Client: The target is an RNA-binding S4 domain-containing protein from Bacillota.

Target sequence: MKKVKIHTPFIKLNQLLKWTNAAESGAAANHMIAEGRVKVNGQPELRKGRKIYPGDTVEVDQAESFLVE

Starting antibody Fv, numbered sequentially along each chain: VH: EVQLVESGGGLVQPDGSLRLSCAVSGYTSSEDNVINWIRQTPGKGLEWVASVDDDGETYYNPSVKGRITISRDGSKNTFYLQMNSLRAEDTAVYYCAKTEDIGGLEWFGVWGQGTLVTVSS VL: DIQLTQSPSSLSASVGDRVTITCRASKSISHSGRNFLNWYQQKPGRAPKLLIYAASTLQSGVPSRFSGSGSGTHFTLTISSLQPEDFATYYCQQSYDEIPTFGQGTKVEIK

The two are predicted to dock like this:
Amino acid sequence: MKKVKIHTPFIKLNQLLKWTNAAESGAAANHMIAEGRVKVNGQPELRKGRKIYPGDTVEVDQAESFLVE
Amino acid sequence: EVQLVESGGGLVQPDGSLRLSCAVSGYTSSEDNVINWIRQTPGKGLEWVASVDDDGETYYNPSVKGRITISRDGSKNTFYLQMNSLRAEDTAVYYCAKTEDIGGLEWFGVWGQGTLVTVSS
Amino acid sequence: DIQLTQSPSSLSASVGDRVTITCRASKSISHSGRNFLNWYQQKPGRAPKLLIYAASTLQSGVPSRFSGSGSGTHFTLTISSLQPEDFATYYCQQSYDEIPTFGQGTKVEIK
Repeated sequence: MKKVKIHTPFIKLNQLLKWTNAAESGAAANHMIAEGRVKVNGQPELRKGRKIYPGDTVEVDQAESFLVE
Repeated sequence: EVQLVESGGGLVQPDGSLRLSCAVSGYTSSEDNVINWIRQTPGKGLEWVASVDDDGETYYNPSVKGRITISRDGSKNTFYLQMNSLRAEDTAVYYCAKTEDIGGLEWFGVWGQGTLVTVSS
Repeated sequence: DIQLTQSPSSLSASVGDRVTITCRASKSISHSGRNFLNWYQQKPGRAPKLLIYAASTLQSGVPSRFSGSGSGTHFTLTISSLQPEDFATYYCQQSYDEIPTFGQGTKVEIK
């Protein structure tokens, strides 16, 4: 599980995927989320604009898992 | 000071289409505004409809999924709400509103005067 | 969606009265000591106007008789001494979730 520190109150899910390089582009991030490949706190998340707060965990497929700090 | 002016409202038949405009002034064209459409009815009050953020990403209320599209023009001074397959429940005053924030704490700080959309039964 | 329920839905008051309006959220809209709750005033035929952001911070130009407090799921707007220009409808709004939502409004009428 990778730890990701943010300097704002939250980051949008699609922005998090771009910033961490889990997705190559905004379009790729949006596509991954719409396909159901992303979980937030263990639950599938289909909303690209989901606000991710410190303490949230984001998982992409079976490949990467992030703890936002 | 930033000002927002809506236009394009009117009477429309059920299943019809309408395009609303939001003109933004009082800023240089180099600034990216986060613009929202918010509608108001006596029965459902204030309801957020859609937004376009400073990166150009669009977001929609699930209640309007597939029928409504928000966009902005290349100058970033005009924002549009394309409404298709209109229903009686879409009758409302439509506002455009600018998101403002301090440190990610967001609010709707500037509102237009609103434009009335009436979908005849 | 995060539902916001205001109480009361309407009230009648006299100039000089102290007025308190509550807003309850269906889940917490606070995180890390920050409150994602805003208050707006709307007069007939006009757009809403921001009064308070972050639960308790007065917007520039808003009279000091307005104040806000609360955290988590329970928030209040208080008008310490109601003035004639304060007869309006008041809305709370949360910015915690991706989909912002509003309370149903509280109409403040002259008694």

Consultant: Every structure and outcome here is a computational prediction, and none is an assay result.

Client: The first trial is VL H31R/Y96L. How does it fare?

Consultant: It comes out far behind the starting design in the prediction. Originally, VL H31 in CDR-L1 rests against target Y53 and P54 and hydrogen-bonds to the P54 backbone. VL Y96 in CDR-L3 also lies against Y53, bonding to it through the backbone. The variant cannot be placed reliably. Losing the rings around Y53 may be responsible, but neither mutation can be singled out.

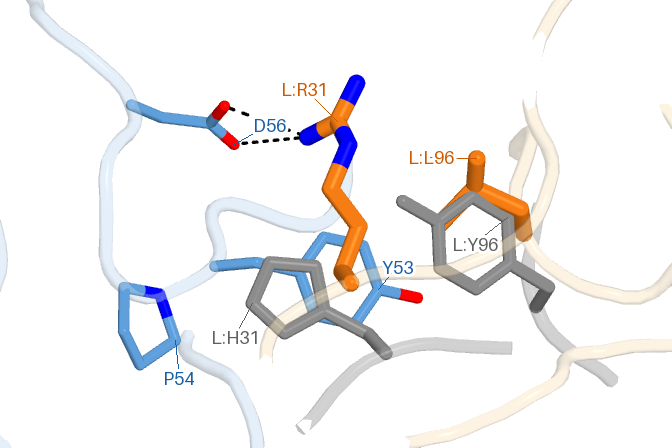
VL H31R/Y96L near target Y53, P54 and D56, with old side chains gray, new ones orange and target residues blue. Dashes in these pictures mark polar contacts in a single prediction; some don't hold up in repeat predictions, and the text doesn't count them.

Client: What about VH Y59D, in CDR-H2?

Consultant: It is predicted to bind far worse. The tyrosine lies across target K12, K48 and G49, while aspartate leaves the binding arrangement uncertain. An acid might seem suited to lysines, but their long hydrocarbon stems probably favor a broad ring.

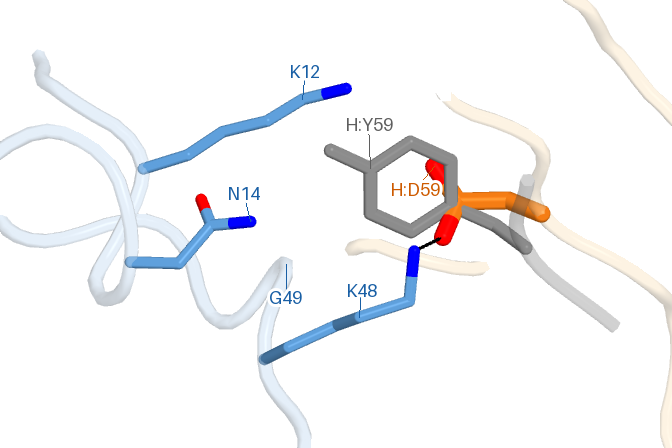
VH Y59D with target K12, N14, K48 and G49.

Client: And VH E57Y, in the same loop?

Consultant: The mutation is predicted to be strongly deleterious. VH E57 hydrogen-bonds to target N30 and forms a salt bridge with K48. The variant has no dependable modelled position, plausibly because tyrosine adds bulk and cannot pair with the lysine's charge.

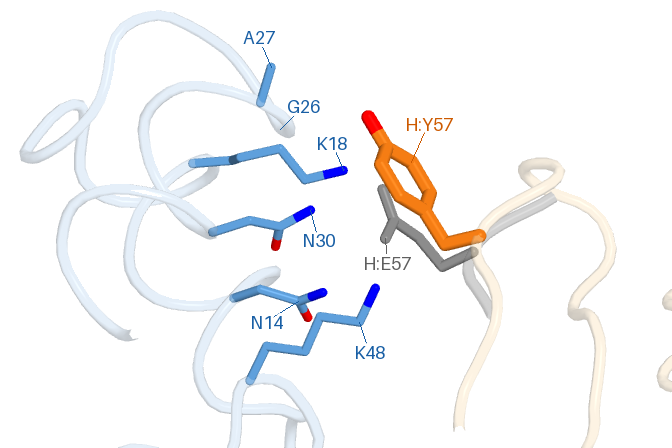
VH E57Y laid onto the earlier design's pose, with target N14, K18, G26, A27, N30 and K48.

Client: How does VH Y59Q do?

Consultant: It is a much poorer predicted binder, again without a trustworthy placement. Glutamine is neutral and longer than aspartate, so charge alone seems not to explain the earlier result. Both lack the flat surface that tyrosine offers target K12, K48 and G49.

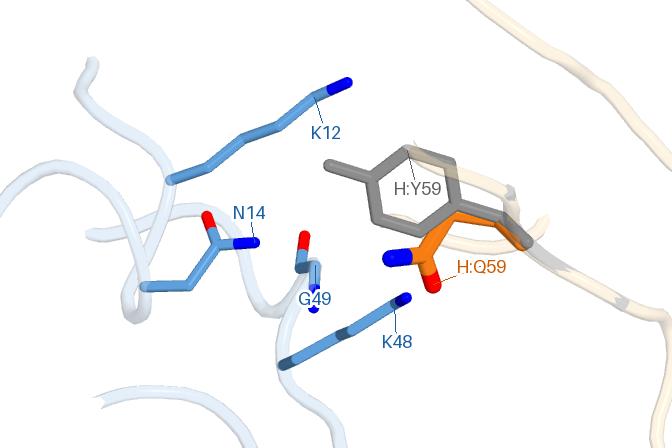
VH Y59Q laid onto the earlier design's pose, with target K12, N14, K48 and G49.

Client: What happens with VH G103W/VL R34W?

Consultant: The pair comes out behind in the prediction. VH G103 in CDR-H3 only grazes target P9, and tryptophan merely brushes T8 and P9. In CDR-L1, VL R34 rests against P9, whereas its replacement makes no lasting target contact. The extra bulk apparently buys little, though the cost could come from either mutation.

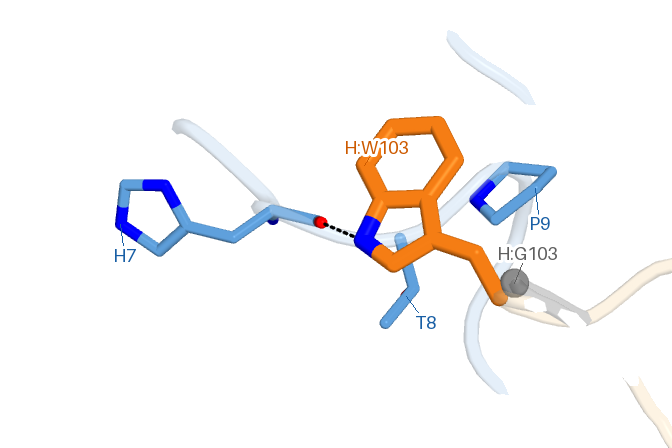
VH G103W with target H7, T8 and P9.

Client: And VL S95V/D97Y, both in CDR-L3?

Consultant: This variant is predicted to bind much worse, and its placement is unresolved. In the starting design, VL S95 makes a backbone hydrogen bond to target K51, and VL D97 forms a salt bridge with R47. Tyrosine removes that charge pairing, and branched valine might distort the loop; the trial cannot separate those possibilities.

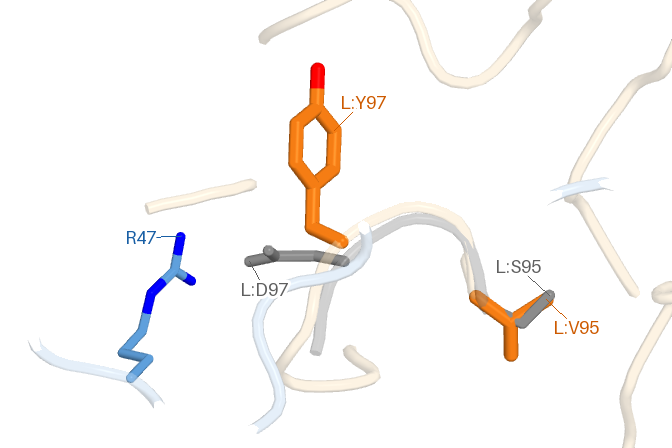
VL S95V/D97Y laid onto the earlier design's pose, with target R47.

Client: What does VH T58D/VL E98D do?

Consultant: It comes out ahead in the prediction and becomes the incumbent. At VH 58 in CDR-H2, aspartate keeps threonine's backbone hydrogen bond to target K48 and adds a salt bridge to that lysine. At VL 98 in CDR-L3, the shorter acid keeps the salt bridge with R47, while its packing shifts from R47 and G49 to G49 and R50. Both suit this positively charged loop, but their shares of the gain are unknown.

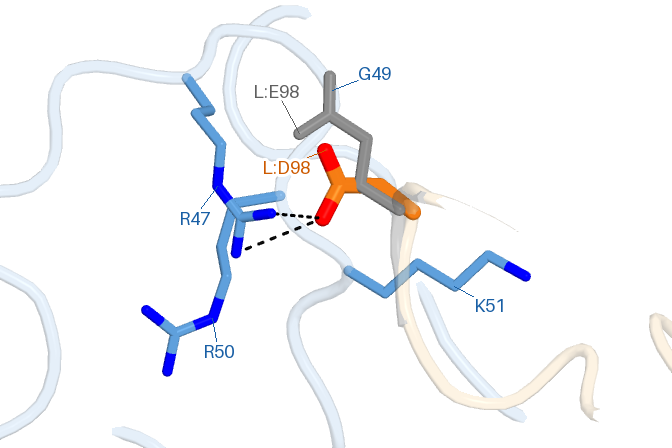
VL E98D with target R47, G49, R50 and K51.

Client: On that incumbent, how does VH Y59F/VL R34Y fare?

Consultant: It is a poorer predicted binder. Phenylalanine still covers target K12, K48 and G49, but lacks the hydrogen bond to N14 that VH Y59 makes in the incumbent. Tyrosine at VL 34 sits against P9 as arginine does, and VL F36 gains contact with target F10. The missing hydroxyl or the lost arginine could each account for the decline.

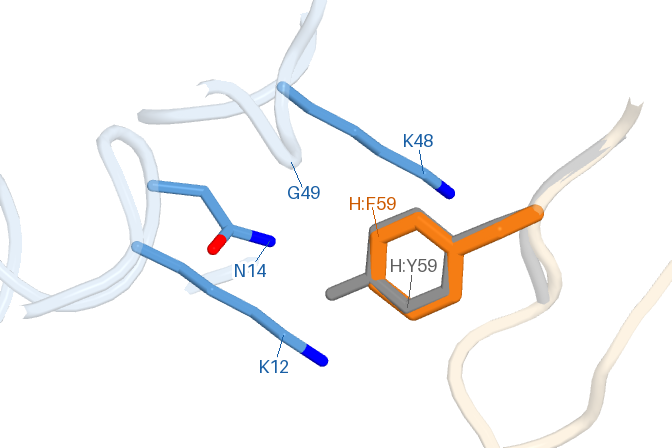
VH Y59F with target K12, N14, K48 and G49.

Client: What about VL F36Y, in CDR-L1?

Consultant: The mutation is predicted to be beneficial, so it joins VH T58D/VL E98D in the incumbent. Either ring lies against target Y53. Elsewhere, VL I99 comes to rest against R47, and VH Y59 loses its hydrogen bond to N14, suggesting that bond is dispensable. The added hydroxyl has no evident partner, so the contacts do not clearly explain the gain.

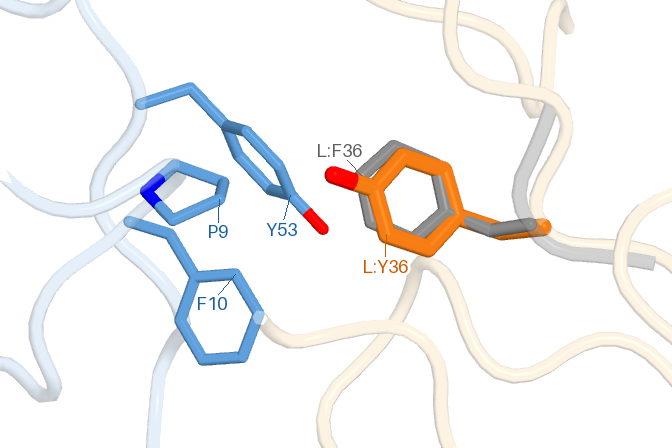
VL F36Y with target P9, F10 and Y53.

Client: And VL D98E, which restores the starting residue?

Consultant: It is predicted to bind worse than the incumbent. Glutamate retains the salt bridge with target R47, but lies against R47 and G49 rather than G49 and R50. VL I99 loses its R47 contact, while VH D55 picks up a hydrogen bond to target Q15. This trial isolates the position: the charge is unchanged, so aspartate's shorter reach seems to fit better.

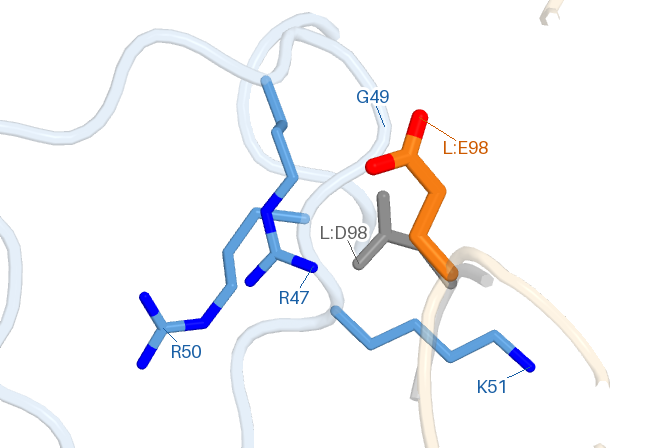
VL D98E with target R47, G49, R50 and K51.

Client: How does the neighboring VL I99Y do?

Consultant: That one comes out behind in the prediction. Isoleucine and tyrosine both sit against target R47, so the larger ring finds no new partner. The contacts leave the decline unexplained.

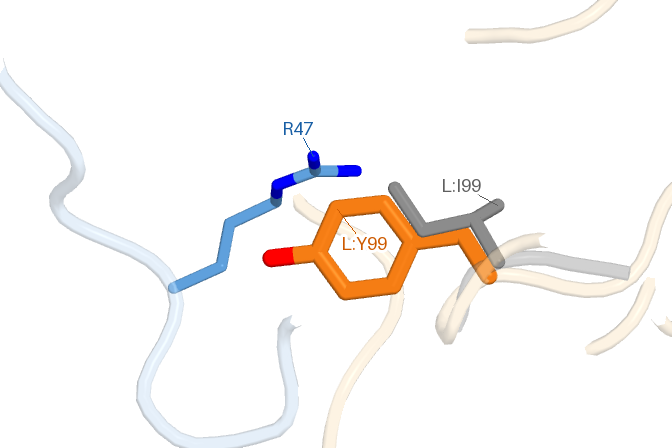
VL I99Y with target R47.

Client: What about VH G104Y, in CDR-H3?

Consultant: It is predicted to be highly deleterious. The glycine only skims target F10, yet with tyrosine there the complex cannot be modelled with confidence. The loop may need glycine's small size or its backbone freedom.

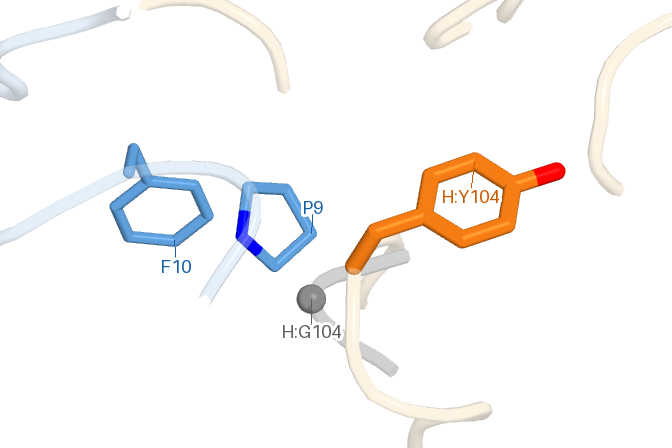
VH G104Y with target P9 and F10.

Client: And VH G104D/VL Y36L?

Consultant: This is a far poorer predicted binder. Aspartate at VH 104 settles against target P9 and F10, putting a charge beside nonpolar rings. Leucine at VL 36 hardly reaches Y53, where tyrosine sits snugly. VL H31 also loses its hydrogen bond to the P54 backbone, and VL R34 loses contact with P9. CDR-L1's hold appears to loosen, though either mutation could be the cause.

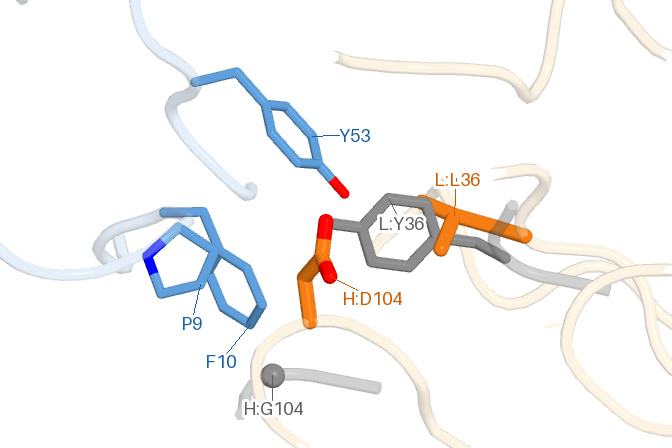
VH G104D/VL Y36L with target P9, F10 and Y53.

Client: How does VH Y59E/VL D97Y fare?

Consultant: It comes out far behind in the prediction, with no reliable placement. It removes both the ring over target K12, K48 and G49 and an acid paired with R47. That fits the earlier polar replacements at VH 59, but VL D97Y never appears alone, so its own cost is unknown.

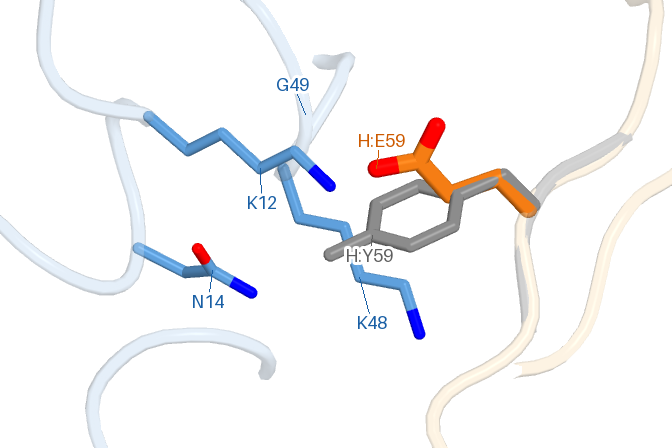
VH Y59E laid onto the earlier design's pose, with target K12, N14, K48 and G49.

Client: And VH D53P, in CDR-H2?

Consultant: It is predicted to bind far worse. VH D53 forms a salt bridge with target K12, and the proline variant's position is uncertain. Proline removes the charge and constrains the backbone, and either effect could matter.

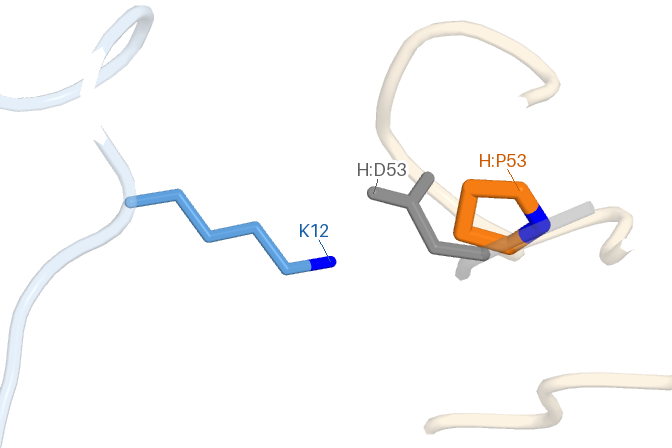
VH D53P laid onto the earlier design's pose, with target K12.

Client: Which design is best overall?

Consultant: The incumbent, carrying VH T58D and VL F36Y/E98D. It is a far better predicted binder than the start, and its interface is modelled with confidence.

Final sequence: VH: EVQLVESGGGLVQPDGSLRLSCAVSGYTSSEDNVINWIRQTPGKGLEWVASVDDDGEDYYNPSVKGRITISRDGSKNTFYLQMNSLRAEDTAVYYCAKTEDIGGLEWFGVWGQGTLVTVSS VL: DIQLTQSPSSLSASVGDRVTITCRASKSISHSGRNYLNWYQQKPGRAPKLLIYAASTLQSGVPSRFSGSGSGTHFTLTISSLQPEDFATYYCQQSYDDIPTFGQGTKVEIK

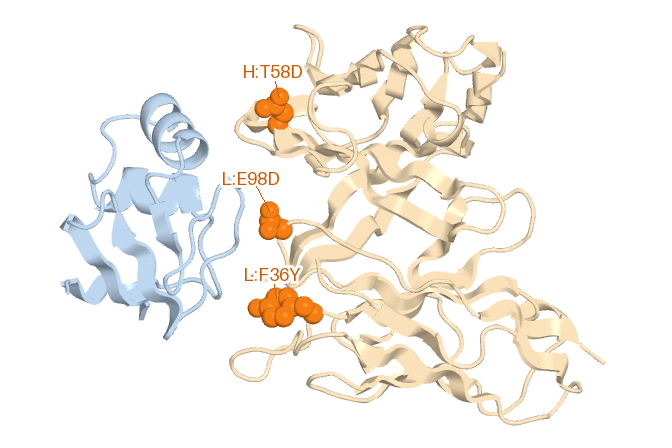
The whole final complex, with the target pale blue, the binder pale orange and side chains that differ from the start as orange spheres.

Client: What does this target want from a binder?

Consultant: The predictions favor acids facing its basic residues. VH D53 pairs with target K12, VH E57 and D58 with K48, VH E106 with K51, and VL D97 and D98 with R47. Length matters too, with aspartate preferred over glutamate at VL 98.

They also favor well-placed rings: VH Y59 across target K12, K48 and G49, and VL H31, Y36 and Y96 around Y53. At VL 36, tyrosine is preferred to phenylalanine. VL S95 supplies a backbone bond to K51, VL R34 meets P9, and VL I99 meets R47, though several of these roles rest on modelled contacts or paired mutations alone.

The predictions argue against swapping VH Y59 for a nonaromatic polar residue, giving up the salt-bridging acids, or putting tyrosine at VL 99. They favor keeping the glycines at VH 103 and 104, since every variant with a larger residue there is a poorer predicted binder.